User: How does a small helical binder hold on to a helical surface where arginines, lysine and aspartate lie among small and aromatic side chains? The target is a four helix bundle protein from Bdellovibrionales.

Target: MNLEWEMSKFRTLDLAIEYYSLIERIKLPHHLREQIPRAASSVSLNLAEGNAKLSYLDKKRIYQIALGSFRESQTILKLGRVEDREVERVADHLGACLYKLTTFQVPNKQKSPSP

Starting binder: DNEELLEVFEEMDEIEFMISNARTERQARAALAAIRRLKARIERFLASGSASEEIRDFLRNFLKVLRYEEEDTRDFIRRVRRKKAEGGEGAEEQ

Predicted starting complex, target first:
Amino acid sequence: MNLEWEMSKFRTLDLAIEYYSLIERIKLPHHLREQIPRAASSVSLNLAEGNAKLSYLDKKRIYQIALGSFRESQTILKLGRVEDREVERVADHLGACLYKLTTFQVPNKQKSPSP
Amino acid sequence: DNEELLEVFEEMDEIEFMISNARTERQARAALAAIRRLKARIERFLASGSASEEIRDFLRNFLKVLRYEEEDTRDFIRRVRRKKAEGGEGAEEQ
Repeated sequence: MNLEWEMSKFRTLDLAIEYYSLIERIKLPHHLREQIPRAASSVSLNLAEGNAKLSYLDKKRIYQIALGSFRESQTILKLGRVEDREVERVADHLGACLYKLTTFQVPNKQKSPSP
Repeated sequence: DNEELLEVFEEMDEIEFMISNARTERQARAALAAIRRLKARIERFLASGSASEEIRDFLRNFLKVLRYEEEDTRDFIRRVRRKKAEGGEGAEEQ
């Protein structure tokens, strides 16, 4: 994520990919290790899909799914009692970005988005 | 207020563009300055007591994002400085 900003115009996606990479290296009980990749990868996949949407409402809907998947992955880490400083930092950053994407509504520069 | 929120979001977009396109120390320092200005603007706005609690919560979250972006930008500057020093030392030895 750091010096590779030019690889993606969507920095939140790069952060989600970093989060996934960190999770792959975390030690977890077997059953949690089998569950967390789906939740963690879903964050990146939904961010990419939302980024490709043209409609604000479609973007918001997809980003809400990403936030939900992120929260699921956080719960799995809590269940596994994961205490990793780098994971915690990246998760805190990613969570703030996801919150922004799902609660932030950019006013239309051309006034209202009415029909 | 809608106009204030629009200005904040426009500054945030500008900062994201600056960071995404920064390749030199000068460009990264410009981004860092912009981040610091926006943080101060948001902090002043929050101190004024204006706007709904929902908007204020959103802006507090923005400050967290900006803090992380500031850290990343400073790390980038350190790496660019190190690379320049290594290249300069190598050139002098040659």

Advisor: It has to fit those shapes while accommodating the charges. All structures and binding outcomes here are predicted, not measured. Mutations are in the binder, and the partners they touch are the target's unless stated otherwise. Each variant is made from, and compared with, the incumbent, the best design so far.

User: Asp57, in helix 3, grazes Tyr99. Would Asp57→Glu bind better or worse than the starting design?

Advisor: Neither; it is predicted to be about the same, so the incumbent stays. Glutamate also just grazes Tyr99, suggesting a peripheral position.

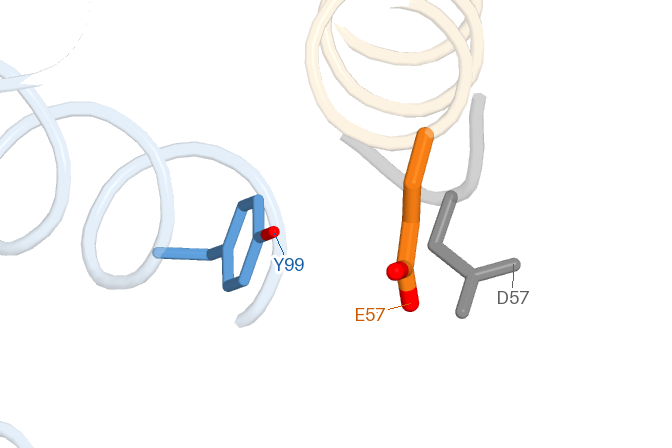
Asp57→Glu beside Tyr99, with the old side chain gray, the new one orange and target residues blue. Dashes in these pictures mark polar contacts in a single prediction; some don't hold up in repeat predictions, and the text doesn't count them.

User: Asn61, in helix 3, hydrogen-bonds to the Ala96 backbone and packs against Ala96 and Tyr99. Would Asn61→Glu lose grip?

Advisor: Yes, its predicted grip loosens sharply, and no reliable pose emerges. Glutamate cannot donate a hydrogen bond as the amide can, which may be why.

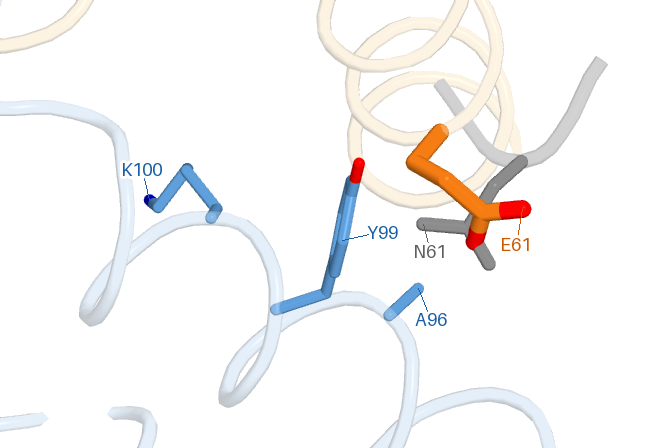
Asn61→Glu with target Ala96, Tyr99 and Lys100.

User: Is binding preserved with Asn61→Tyr at that same contact?

Advisor: No, predicted binding falls steeply, again without a credible pose. The ring probably cannot reproduce asparagine's short reach to the backbone.

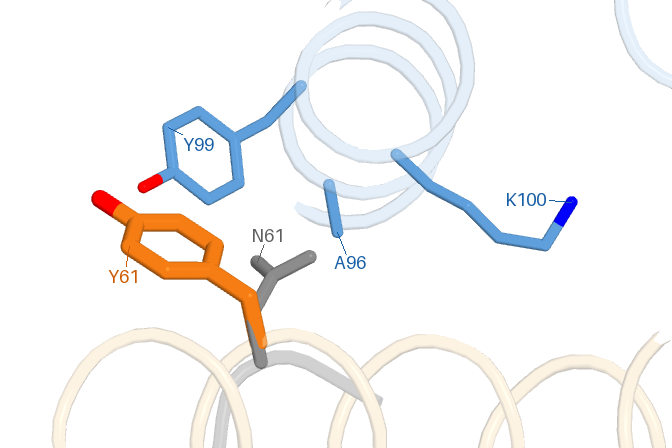
Asn61→Tyr with target Ala96, Tyr99 and Lys100.

User: In helix 1, Glu16 forms a salt bridge with Lys100, Ile19 rests on Arg11, and Ser20 brushes Trp5 and Arg11. Are Glu16→Phe, Ile19→Val and Ser20→Ile together better or worse?

Advisor: Far worse in the prediction, with no dependable pose. Losing an acid beside basic residues may hurt, but the three effects are inseparable.

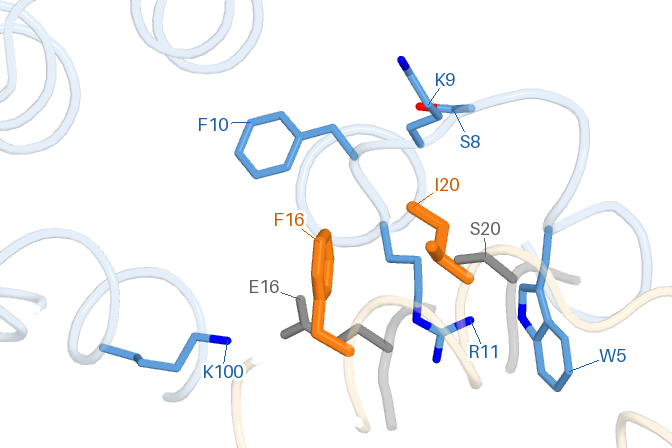
Glu16→Phe and Ser20→Ile, overlaid on the earlier pose, near target Trp5, Arg11 and Lys100.

User: Phe58, in helix 3, lies against Lys100, Thr103 and Phe104. Would Phe58→His loosen the grip?

Advisor: No, the modelled grip tightens, and this becomes the incumbent. His58 hydrogen-bonds to Tyr99 and packs against Tyr99 and Thr103, while the pose shifts and binder Phe9 trades Pro107 for Lys100. A smaller, polar ring seems to suit these hydroxyl-bearing neighbors.

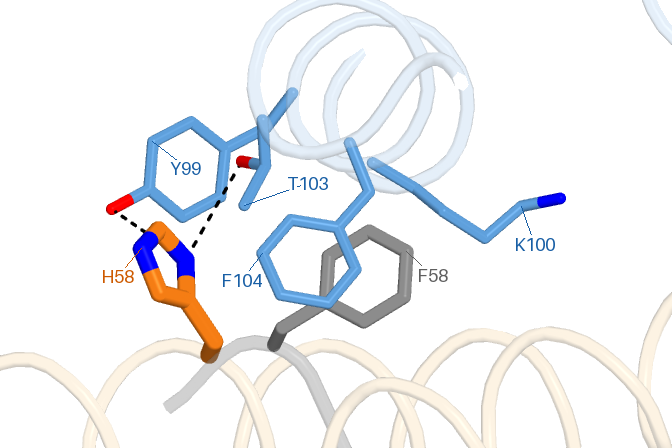
Phe58→His with target Tyr99, Lys100, Thr103 and Phe104.

User: Leu5, in helix 1, skims Phe104. Lys64, in helix 3, contacts Ala96 and forms a salt bridge with Asp92. Does binding survive Leu5→Val with Lys64→Ala?

Advisor: It is predicted to be greatly reduced. Val5 packs against Phe104, but Ala64 makes no lasting contact, and binder His58 loses its hydrogen bond. The missing salt bridge is a plausible cause, though not an isolated one.

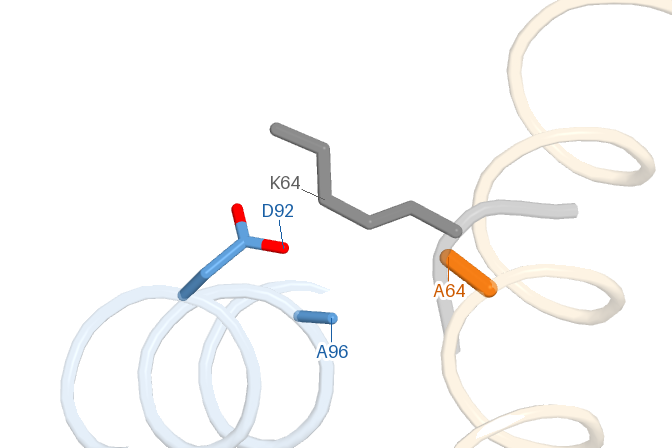
Lys64→Ala with target Asp92 and Ala96.

User: Asp13, in helix 1, has no steady partner. Is Asp13→Pro better or worse?

Advisor: Worse, by prediction. Pro13 meets Pro107 in a shifted pose, and binder Glu16 switches from Arg11 to Lys100. Proline lacks a backbone NH and may distort the helix.

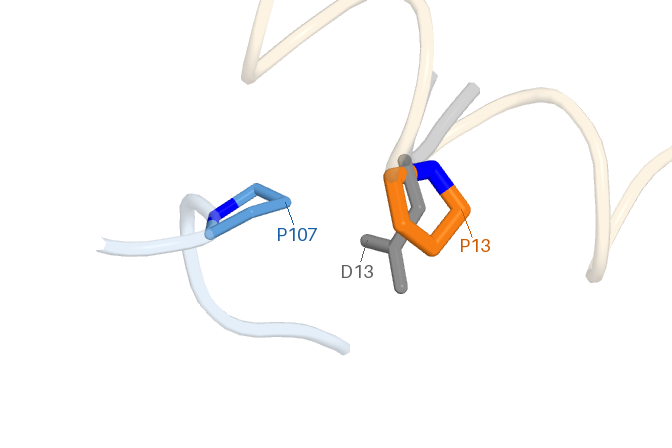
Asp13→Pro near target Pro107, with the old binder overlaid on the new pose.

User: In the incumbent, Glu16 pairs with Arg11, which Glu69 in helix 3 only brushes. Would Glu16→Lys with Glu69→Leu lose grip?

Advisor: Yes, the computed grip weakens drastically, leaving no trustworthy pose. Removing both acids and adding a positive charge probably makes Arg11 an unwelcome neighbor.

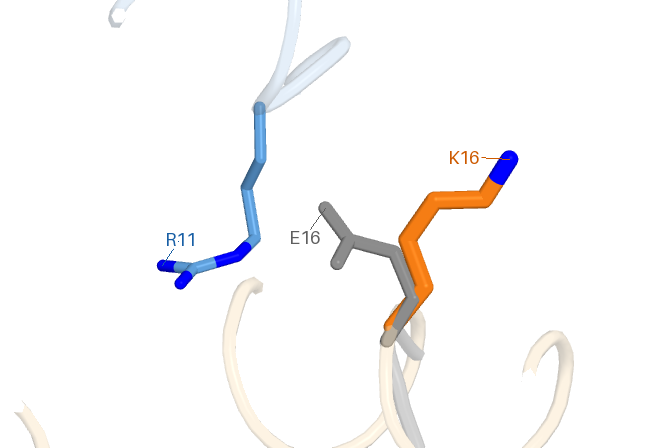
Glu16→Lys, overlaid on the earlier pose, beside target Arg11.

User: In helix 3, Val65 covers Ala96 and Cys97. Tyr68 lies against Arg89, Asp92 and His93, hydrogen-bonding to Asp92. Is binding preserved with Val65→Asn and Tyr68→Trp?

Advisor: No, predicted binding drops heavily, and the pose is unresolved. An amide may suit that nonpolar patch poorly, or the larger ring may not fit.

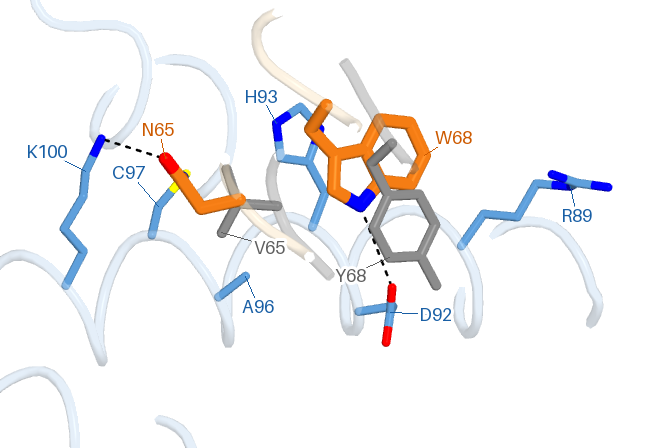
Tyr68→Trp and Val65→Asn with target Arg89, Asp92, His93, Ala96 and Cys97.

User: Met18, in helix 1, has no steady partner, Asn61 bonds to Ala96, and Glu71, in helix 3, pairs with Arg89. How do Met18→Leu, Asn61→Met and Glu71→Asp compare?

Advisor: The variant is predicted to be much worse. Met61 keeps the packing but not the hydrogen bond, while Leu18 and Asp71 make no lasting contact. Either lost polar interaction could contribute.

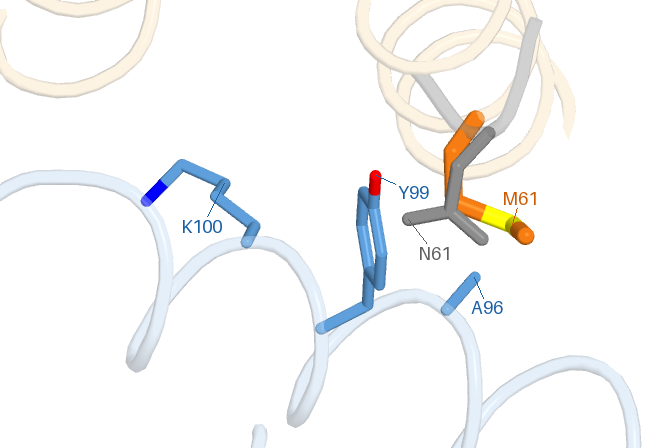
Asn61→Met with target Ala96, Tyr99 and Lys100.

User: Would Asn61→Trp alone, replacing that Ala96 backbone bond, cost grip?

Advisor: Yes, the predicted grip loosens. Trp61 still packs against Ala96 and Tyr99, and binder Asp13 gains a salt bridge to Lys100. Neither apparently makes up for the lost hydrogen bond.

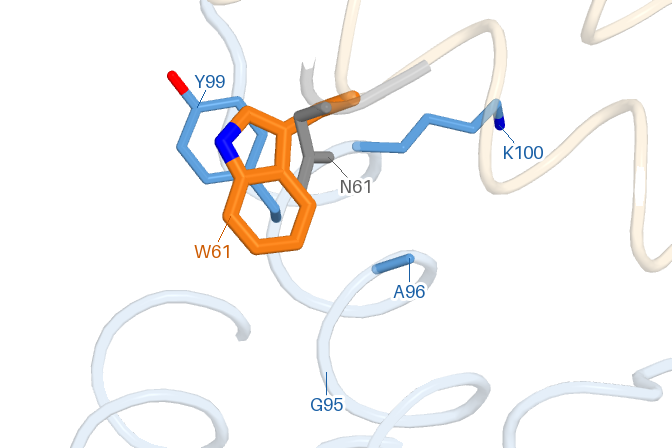
Asn61→Trp with target Gly95, Ala96, Tyr99 and Lys100.

User: Is binding preserved when Tyr68→Lys replaces the ring against Arg89, Asp92 and His93?

Advisor: No, modelled binding is greatly reduced, with no convincing pose. Lysine could in principle pair with Asp92, but it probably misses the ring's broad packing and brings positive charge near Arg89.

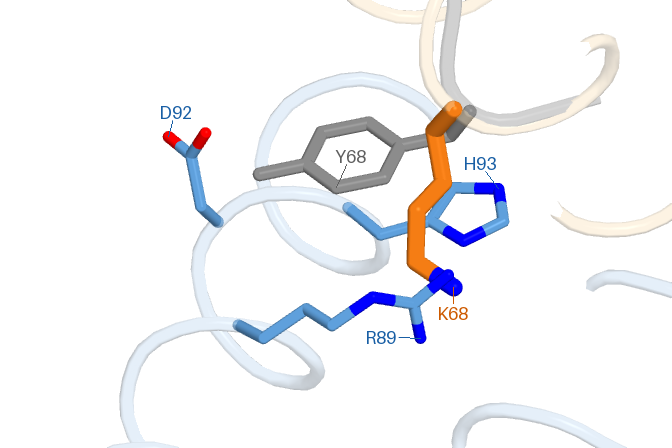
Tyr68→Lys, overlaid on the earlier pose, with target Arg89, Asp92 and His93.

User: Arg67, in helix 3, holds no steady contact. Is Arg67→Lys better or worse?

Advisor: Neither; the prediction is about level, and the incumbent stands. Lys67 keeps the charge and also lacks a partner, which may explain the tolerance.

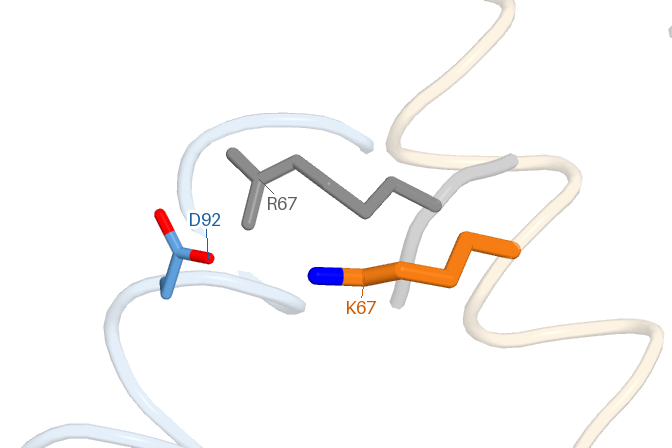
Arg67→Lys near target Asp92.

User: Asp13 has no steady partner, Asn61 bonds to Ala96, and Val65 covers Ala96 and Cys97. Would Asp13→Asn, Asn61→Tyr and Val65→Lys together lose grip?

Advisor: Yes, a severe loss is predicted, with no reliable pose. Tyrosine at 61 already fares badly alone, so this says little about the other mutations.

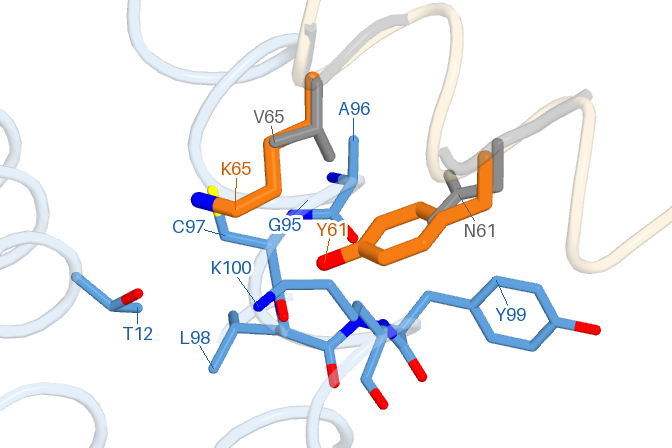
Asn61→Tyr and Val65→Lys, overlaid on the earlier pose, near target Ala96, Cys97, Tyr99 and Lys100.

User: Glu16 pairs with Arg11, and Val65 sits on Ala96 and Cys97. Is binding preserved with Glu16→Asp and Val65→Ile?

Advisor: Preserved and improved in the prediction, making this the incumbent. Asp16 keeps the salt bridge, and Ile65 adds Lys100 to valine's contacts. The extra carbon may fill the patch better, though either mutation could be responsible.

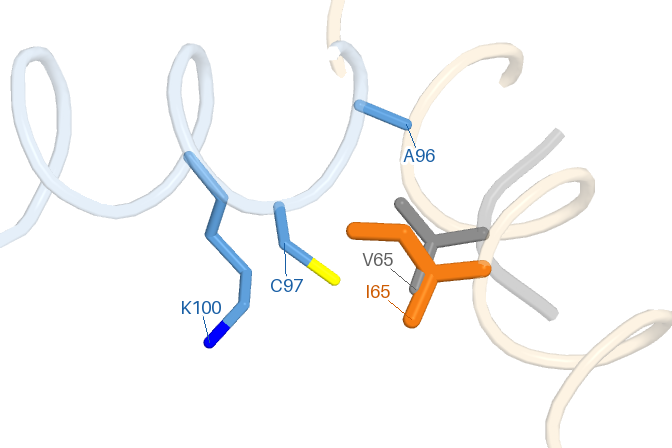
Val65→Ile with target Ala96, Cys97 and Lys100.

User: Phe9, in helix 1, leans on Lys100 and Phe104. Tyr68 lies against Arg89, Asp92 and His93, and Arg79, in helix 3, has no steady partner. Are Phe9→Ile, Tyr68→Trp and Arg79→Ala better or worse?

Advisor: Far worse, as computed. Ile9 loses Lys100, Trp68 still hydrogen-bonds to Asp92 but no longer packs against it, and Ala79 stays unengaged. Binder His58 also loses its bond to Tyr99. Poorer fit at 9 or 68 may be the cause.

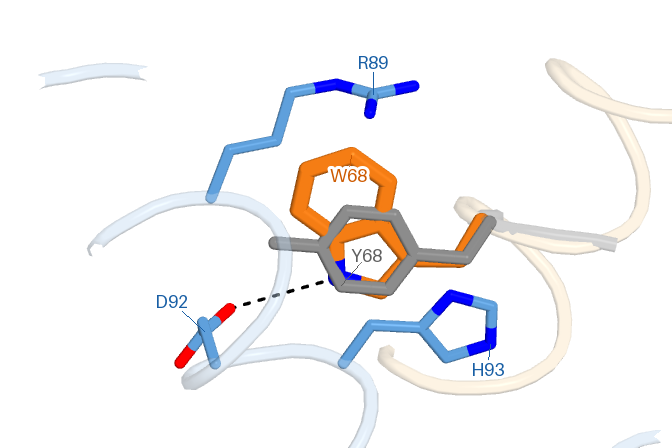
Tyr68→Trp with target Arg89, Asp92 and His93.

User: Leu5 now packs against Phe104, Glu69 forms a salt bridge with Arg11, and Gly90, in a loop, has no steady contact. Would Leu5→Phe, Glu69→Asp and Gly90→Pro loosen the grip?

Advisor: No, the predicted grip tightens, and all three carry forward. Asp69 keeps the bridge, Phe5 skims Thr103, and Pro90 stays unengaged. As the pose shifts, binder Met12 and Asp13 reach Lys100, while several contacts with Phe104 disappear. That repositioning may help, but no single mutation can be credited.

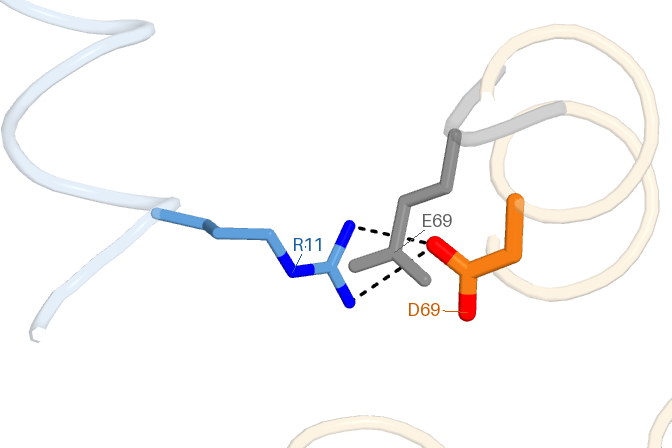
Glu69→Asp beside target Arg11.

User: Asp1, in a loop, and Leu6, in helix 1, lack steady contacts, while Glu71 pairs with Arg89. Is binding preserved with Asp1→Thr, Leu6→Phe and Glu71→Asn?

Advisor: Yes, it is predicted to be essentially preserved, and the incumbent remains. Phe6 reaches Pro107, Thr1 and Asn71 have no partner, and binder Tyr68 loses Arg89. The gain and losses may cancel, or all be minor.

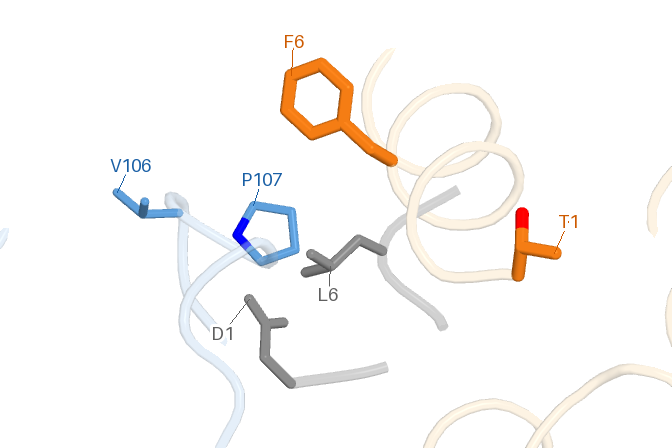
Leu6→Phe and Asp1→Thr near target Val106 and Pro107.

User: Ile19 rests on Arg11. Is Ile19→Leu better or worse?

Advisor: Neither; predicted binding is about equal, so isoleucine stays. Leucine packs against Arg11 too, suggesting either shape will serve.

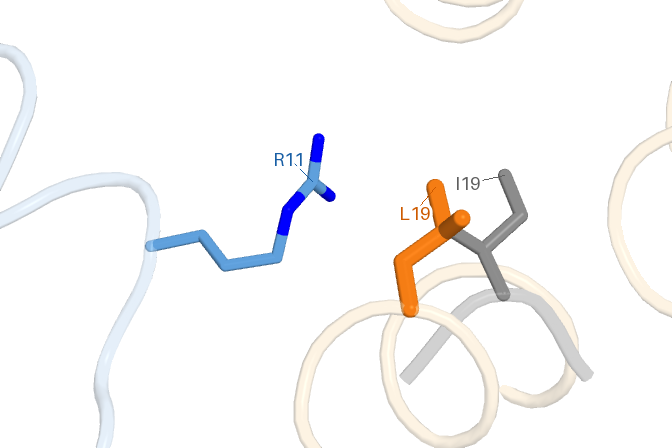
Ile19→Leu beside target Arg11.

User: Which design is best overall, and what does this target want?

Advisor: The best carries Leu5→Phe, Glu16→Asp, Phe58→His, Val65→Ile, Glu69→Asp and Gly90→Pro. It is predicted to bind far better than the start, with a confidently modelled interface.

Final binder: DNEEFLEVFEEMDEIDFMISNARTERQARAALAAIRRLKARIERFLASGSASEEIRDHLRNFLKILRYDEEDTRDFIRRVRRKKAEGGEPAEEQ

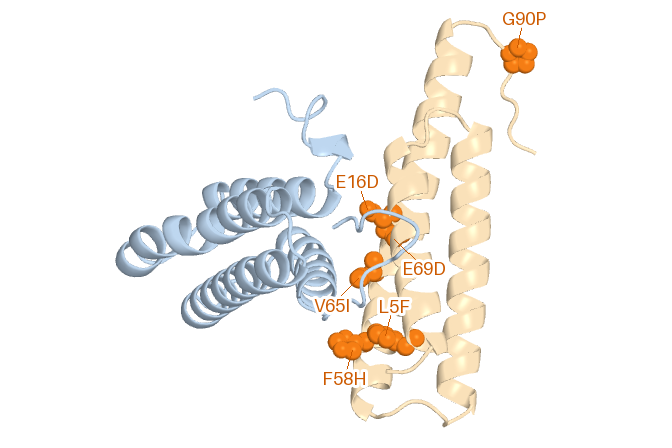
The final complex, with the target pale blue, the binder pale orange and side chains that differ from the start as orange spheres.

The predictions favor an interface centered on binder helix 3: histidine at 58 against Tyr99 and Thr103, asparagine at 61 bonding to the Ala96 backbone, and tyrosine at 68 across Arg89, Asp92 and His93. Single mutations support those choices. Combined mutations suggest, less firmly, lysine at 64 for Asp92 and a branched nonpolar side chain at 65 over Ala96 and Cys97.

Around that core, they favor acids at binder positions 16 and 69 and isoleucine or leucine at 19, all facing Arg11. Binder Phe9, Met12, Asp13 and Phe62 meet Lys100, while Glu71's bridge to Arg89 looks less essential. They disfavor replacing Asn61 or Tyr68, putting proline at 13 in helix 1, and removing the acids that face the target's Arg11.